A helical minibinder against SAICAR synthase

A threonine, set in a helix beside acidic neighbours, lay at the centre of this site on phosphoribosylaminoimidazole-succinocarboxamide (SAICAR) synthase from Actinomycetota. All structures and binding effects described here were computed rather than measured.

Target sequence: MSSLSVIPELGLPHVHSGKVRDLFDAGQGQLLMVASDRLSAFDVVMNEAVPNKGRVLTAMSAFWFDELSEIIGNHLISTSLDSLPPSAQLPELAGRIMLCRRAEMLPIECIVRGFVAGSAWKEYSQNGTVHSMAVPAGLTEAARLDEPMFTPSTKAAVGDHDENISFDAAVELIGGDLAEQARSLSLQMYSLAAAKAEAAGFFLADTKFELGLIADSSGKKNLVVADEVLTPDSSRFWLMEDWHPGSTPQGFDKQPVRDFLETLIWNKTPPPPALPPAVVQATADRYQQAYEQICGLAFEDWPGVTGAIPSV

Starting binder, 72 residues: GDDDEDDAAAMQAYKQQAIARAREFRRRSGEDDEEYGERVWELFLALMQNYENRRAGTGEAEDDDDIIERYE

This is the structural model for those sequences.
């Protein structure tokens, strides 16, 4: 069984579940993050799991935590099953876990945008601004910004929507020192990742970083990047060949699912339509391709990967 | 933009037409949601491949209506 769509029974206290990830208390100030194979599109969780999706997300996060280590520390302790209690060493978890130090998470989402797409384009087309800030006149949909923009939002309570906040509002929430660090580090991380993605044939349109504080041995709290990082689920990656000013490309990973769902008369609310096996397979292939092209690593070398995804 | 940007724009315009055609695609009598979804997806992929054949000038291109009829 290569896919995981349900919350696993680990013998550890369950802390939280999102649409696609499950969190457990690992004791000793540690958090266990399990990346499922659940897929969300148009904010609706599909009934079908995407084989190996959680392993791709984990592999990409592990890659980026290492690549970003000269910019910022992180919360990752281990991705190995051997780091877990025996009751939690389930074969289906291989390659899809992150054992992490708990961080005191900042109450903001650190979003960086390199392109005017999505909600940024909607705002620009209505108001001529991005994140309520002045930008050049005459930008088209999906235009590349001269410089990436730090565009933070609040973390919404469960059931609520995140809301954009100004940099000054972020300063009021977390203080000027942390806000400036969050902005500077997020922009540096984006610039490194965008350059690497472009070398691989992808634009990084935007990404969300989750930052938190962890105390070092002296007791000083330092910002780290936490959660998942620069995965297809936290970021919008576009094939450069699909990009043209005036139209927003589909995100690379979910393009098969989104294209299929658009062929149906569906109101983008639960319950979701059934996904054909061919759509699920195409999506799984896209997640794997994103890892292999962007990170330059063979996915077959990642723990728990046993080859091609079954076509059934 | 250059020729590559114009090609991307044309591809997106055609994709929207293919999506619109697929939305009007009729379910067969007795066909369940999974069977219908598979046929719709196969039609969509065939239309996208046909567009690529026309753009490339390979001589394998067909009339889109002939493709749609084959899947109906």
């Amino acid at each position: 069984m290569s896919s995981l769509s349900v919350i696993p029974e680990l013998g550890l206290p369950h802390v939280h579940s999102g649409k696609v990830r499950d969190l457990f208390d690992a004791g000793q100030g540690q958090l266990l993050m399990v990346a499922s194979d659940r897929l969300s599109a148009f904010d609706v969780v599909m009934n079908e799991a995407v084989p190996n999706k959680g392993r791709v997300l984990t592999a990409m996060s592990a890659f980026w935590f290492d690549e970003l280590s000269e910019i910022i520390g992180n919360h990752l302790i281990s991705t190995s099953l051997d780091s877990l209690p025996p009751s939690a060493q389930l074969p289906e978890l291989a390659g899809r876990i992150m054992l992490c130090r708990r961080a005191e998470m900042l109450p903001i989402e650190c979003i960086v945008r390199g392109f005017v797409a999505g909600s940024a384009w909607k705002e620009y087309s209505q108001n001529g601004t991005v994140h309520s800030m002045a930008v050049p006149a005459g930008l088209t949909e999906a235009a590349r910004l001269d410089e990436p923009m730090f565009t933070p939002s609040t973390k919404a309570a469960v059931g609520d929507h995140d809301e954009n906040i100004s940099f000054d509002a972020a300063v009021e929430l977390i203080g000027g020192d942390l806000a400036e660090q969050a902005r500077s580090l997020s922009l540096q991380m984006y610039s490194l990742a965008a350059a690497k993605a472009e070398a691989a044939g992808f634009f990084l349109a935007d990404t969300k970083f989750e930052l938190g504080l962890i105390a070092d041995s002296s007791g000083k709290k330092n910002l780290v990047v936490a959660d998942e990082v620069l995965t297809p689920d936290s970021s919008r990656f576009w094939l450069m060949e699909d990009w043209h000013p005036g139209s927003t490309p589909q995100g690379f990973d979910k393009q098969p699912v989104r294209d299929f769902l658009e062929t149906l008369i569906w109101n983008k609310t639960p319950p979701p339509p059934a996904l054909p096996p061919a759509v699920v397979q195409a999506t799984a292939d896209r997640y794997q391709q994103a890892y292999e092209q962007i990170c330059g690593l063979a996915f077959e070398d990642w723990p728990g990967v046993t080859g091609a995804i079954p076509s059934v | 933009g250059d020729d590559d940007e114009d090609d991307a724009a044309a591809m997106q315009a055609y994709k929207q037409q293919a999506i619109a055609r697929a939305r009007e695609f009729r379910r067969r009598s007795g066909e369940d949601d999974e069977e219908y979804g598979e046929r719709v997806w196969e039609l969509f992929l065939a239309l996208m491949q046909n567009y690529e054949n026309r753009r490339a000038g390979t001589g394998e291109a067909e009339d889109d209506d002939d493709i749609i009829e084959r899947y109906e």

That threonine, target T263, was surrounded by I19, A22 and R23 of binder helix 1 and V40 and F44 of helix 2. Helix 1 also reached the target loop around H244, and helix 2 reached target P276 and P277.

1. Predicted binding under E34I/E38W was severely impaired. In helix 2, E34 had grazed target P277, while E38 had rested against P276 and P277. The new design could not be placed reliably on the target. Tryptophan may have been too bulky beside the prolines, but the changes were not tested separately. The starting design was kept.

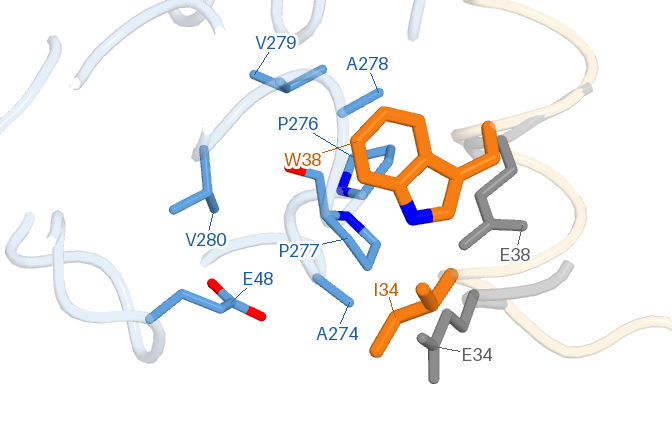
E34I/E38W laid onto the earlier pose near target P276 and P277, with old side chains gray, new ones orange and target residues blue. The close-ups each come from a single predicted structure, whose polar contacts are dashed; the discussion ignores those that don't recur across predictions.

2. The computed effect of E5Q/R23Q, both in helix 1, was an improvement. Q5 kept its contact with target P245 and added W243. Q23 gave up the salt bridge to target E262 but retained the hydrogen bond to its backbone, stayed against T263 and gained I265. Binder V40 loosened from T263. Neutral amides apparently suited these positions, though either change could have supplied the gain. Both were carried forward.

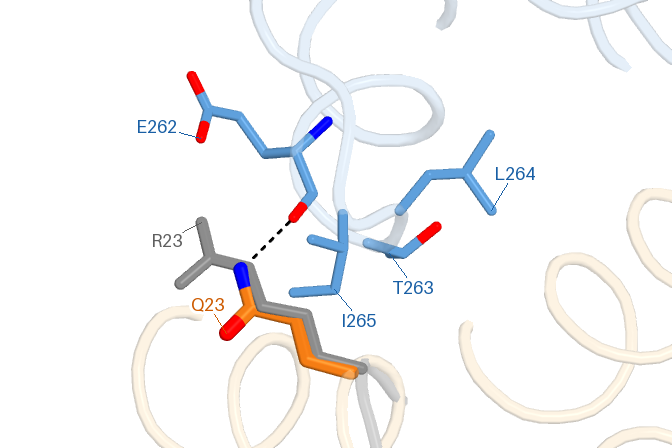
R23Q beside target E262, T263 and I265.

3. Following E34Q/F44L, the binder was predicted to bind more weakly than the best design so far. In helix 2, Q34 gained packing against target P277, but L44 reached only D259, where phenylalanine had also covered T263. Binder E38 lost target P277, and binder W41 lost D259. The smaller leucine may have left this face of the helix less well seated. Neither change was kept.

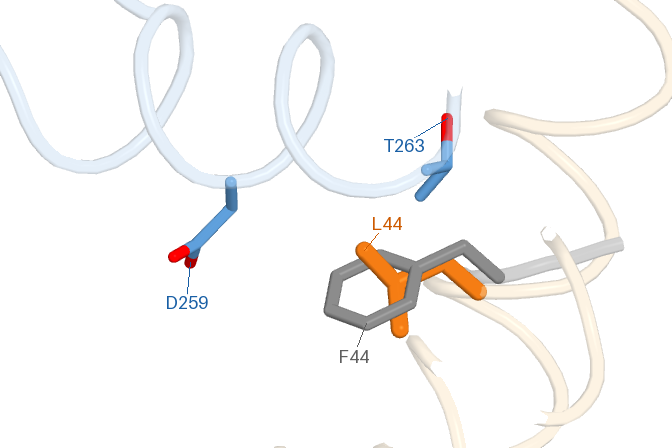
F44L with target D259 and T263.

4. Swapping in A8I/A22K gave a much weaker binder in the modelling. In helix 1, A8 had fitted against target D242 and H244, and A22 against T263. No dependable bound arrangement emerged afterwards, suggesting that at least one alanine occupied a space too tight for a larger side chain. Both alanines stayed.

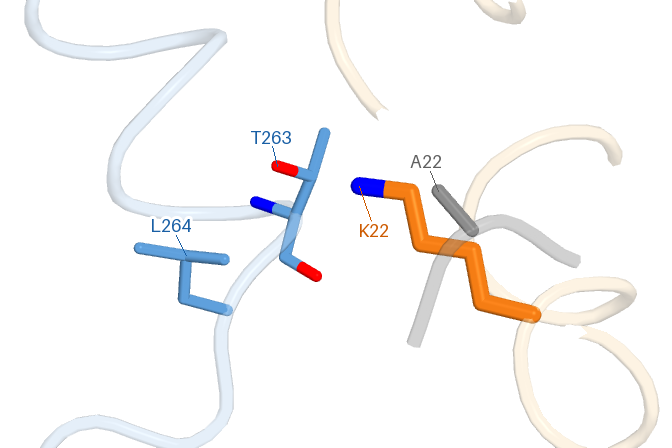
A22K superimposed on the earlier pose, beside target T263 and L264.

5. With E38L/V40I installed in helix 2, the design was predicted to be a far inferior binder and was dropped. I40 packed against target T263, which valine had only brushed. L38, however, kept just a faint touch on target P276, where glutamate had lain against both prolines. That loss plausibly outweighed the gain: a more hydrophobic side chain did not ensure closer packing on proline rings.

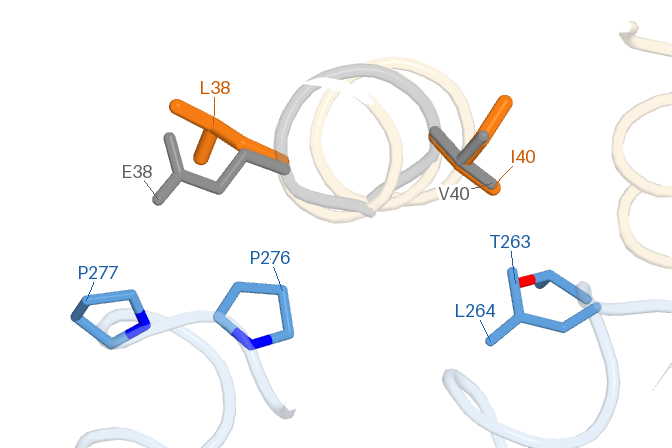
E38L/V40I with target T263, L264, P276 and P277.

6. Incorporating E38D/F44I sharply reduced the expected affinity, and the binder's position became uncertain. Aspartate, one methylene shorter than glutamate, may have fallen short of target P276 and P277, while branched isoleucine may have been a poor substitute for a flat ring over D259 and T263. The pair was discarded.

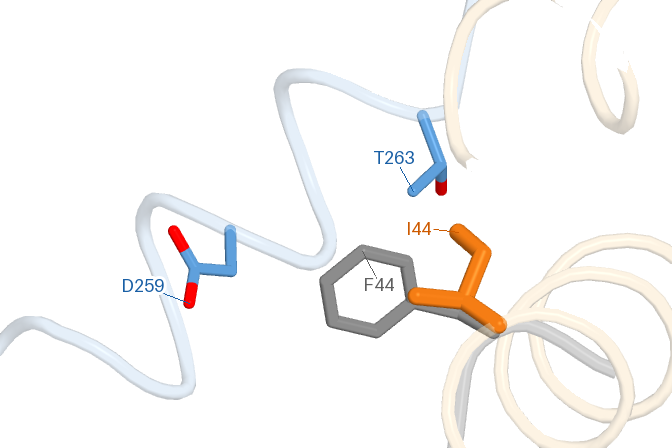
F44I laid onto the earlier pose, next to target D259 and T263.

7. Under Q5F/Q23Y, modelled binding was greatly impaired. Q5 had lain against target W243 and P245, and Q23 had hydrogen-bonded to the backbone of E262. The aromatic replacements yielded no trustworthy complex, so crowding or loss of that bond could only be suspected. The glutamines remained.

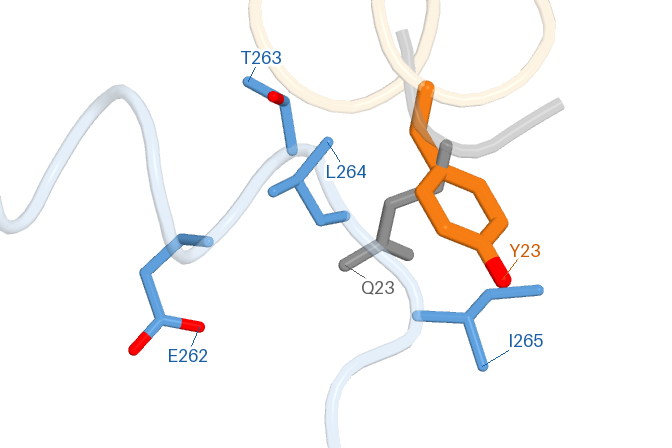
Q23Y alongside target residues E262 to I265.

8. The predicted effect of G37V/W41V was a large reduction in binding. In helix 2, W41 had spanned target P256, D259, F260 and V279, with G37 lightly touching F260 and P276. The design found no convincing placement and was set aside. Valine probably could not replace the broad indole surface at position 41, and may have intruded where glycine had left room.

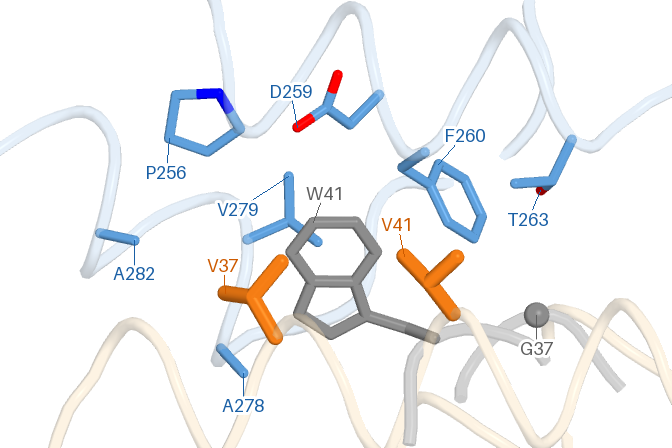
G37V/W41V among target P256, D259, F260 and V279.

9. Following A9Q/A22W in helix 1, the binder was computed to bind far more weakly. A9 had sat against target H244 and A22 against T263, and their replacements gave no reliable contacts to inspect. As in design 4, enlarging a pair of close-fitting alanines may have held the helix away from the target. Neither change was retained.

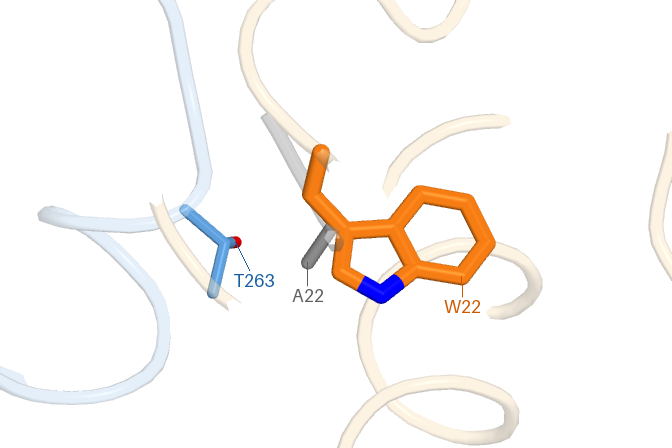
A22W beside target T263.

10. With Q12F/E34R swapped in, the design ended up a stronger predicted binder. In helix 1, Q12 had only skimmed target H244 and S247, whereas F12 packed against both. In helix 2, position 34 went from a marginal touch on target A274 to no persistent contact. An aromatic ring against the histidine loop was the likelier explanation, although the charge reversal could also have helped near an acidic target. This became the best design so far.

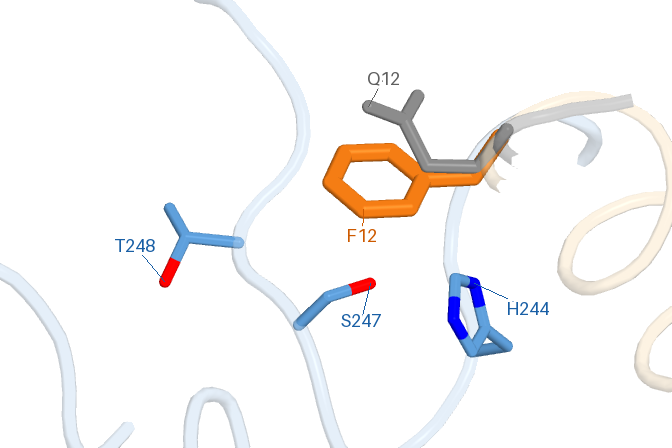
Q12F with target H244, S247 and T248.

11. With D4R/V40A installed, the binder proved far inferior in the calculations. R4 in helix 1 packed against target E241, which aspartate had scarcely reached, but A40 in helix 2 lost valine's light contact with T263. Binder I19 also lost T263, and binder E38 lost P277. Trimming V40 may have unsettled the central packing, which a new peripheral contact could not repay. Both changes were dropped.

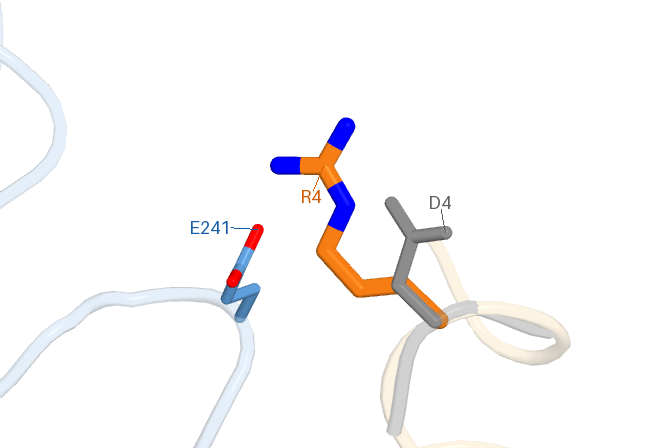
D4R next to target E241.

12. Incorporating I19S/A22S in helix 1 cut predicted affinity steeply, leaving no well-defined complex. I19 had covered target E262 and T263, with A22 also against T263. Serine offers little nonpolar surface and favors helices less, so either the packing or the helix itself may have suffered. The best design so far stood.

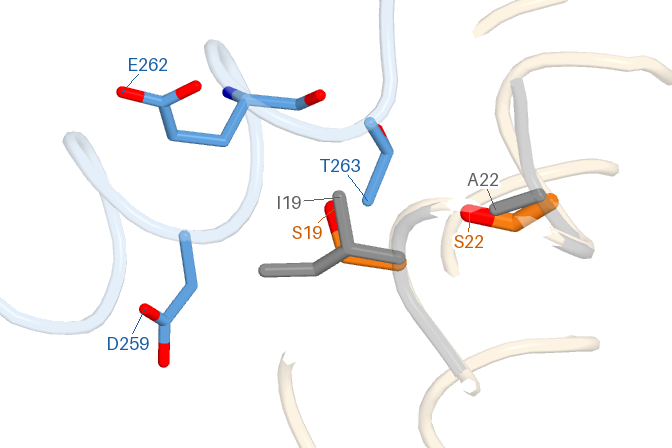
I19S/A22S overlaid on the earlier pose, with target D259, E262 and T263.

13. Computed binding under M11R/E72Q was improved. Neither original residue had held a steady target contact. R11 in helix 1 just reached target E241, while Q72, at the binder's tail, still made none. The contacts did little to explain the gain, though a less negative binder may have suited this acidic site. Both changes were carried forward.

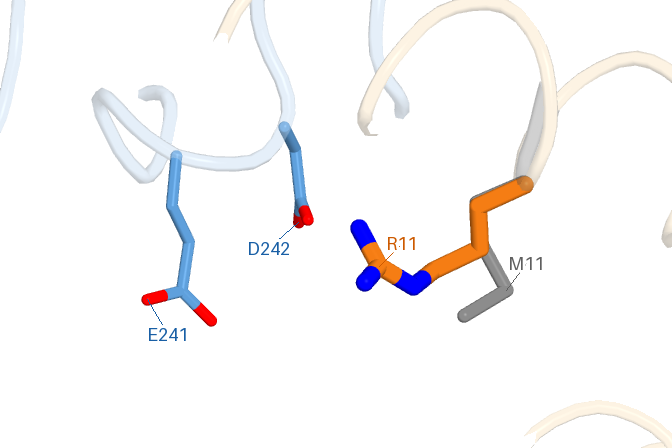
M11R near target E241 and D242.

14. The predicted effect of F12D/R34Y, judged against the best design so far, was roughly neutral. D12 replaced packing against target H244 and S247 with hydrogen bonds to them. Y34 hydrogen-bonded to target E48 and lay against E48, A274 and L275, which arginine had only grazed. Meanwhile binder Y36 lost target L264, and binder E38 lost both prolines. Gains and losses seemingly cancelled, and the changes were not adopted.

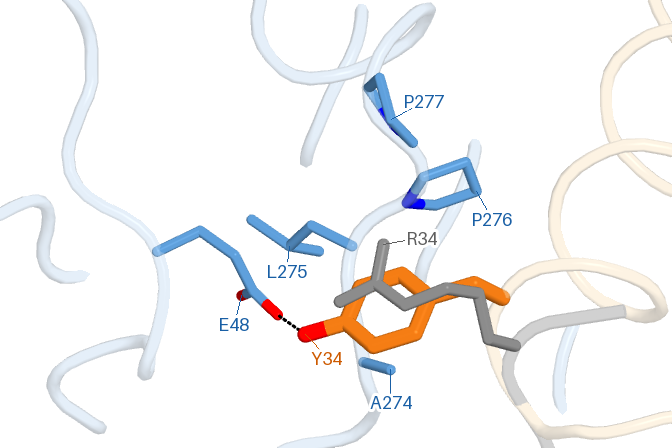
R34Y with target E48, A274 and L275.

The best design overall was design 13, which carried E5Q/M11R/Q12F/R23Q/E34R/E72Q. It was predicted to bind far better than the start, with a confidently modelled interface.

Final sequence: GDDDQDDAAARFAYKQQAIARAQEFRRRSGEDDREYGERVWELFLALMQNYENRRAGTGEAEDDDDIIERYQ

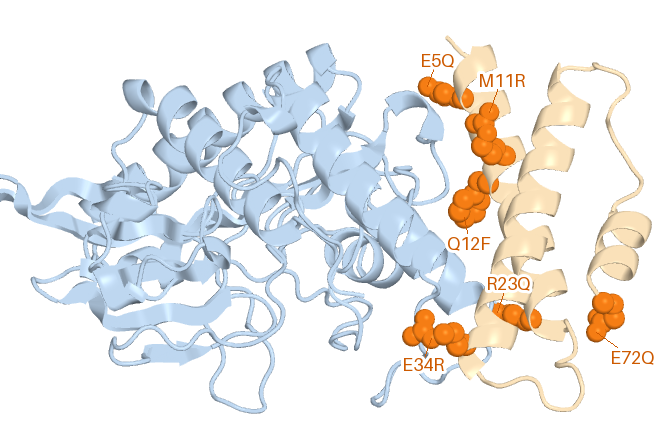
The whole final complex, with the target pale blue, the binder pale orange and side chains that differ from the start as orange spheres.

For this target, the predictions favored a close nonpolar fit around T263, supplied by binder I19, A22 and F44, with the broad ring of W41 across target P256, D259, F260 and V279. Polar contacts flanked this patch: binder K15 formed a salt bridge with target D259, and Q23 bonded to the E262 backbone. Binder Y36 covered target L264, and every design that replaced E38 beside the prolines fared far worse. Along the target's H244 loop, the favored binder had glutamine at 5, alanines at 8 and 9, and phenylalanine at 12, where a hydrogen-bonding aspartate might also serve.

The predictions argued against enlarging the close-fitting alanines, shrinking the central hydrophobic residues, or placing aromatics at 5 and 23 together. Reducing negative charge at the periphery appeared useful provided the central packing survived. Because changes always came in pairs, these preferences for single positions remained inferences.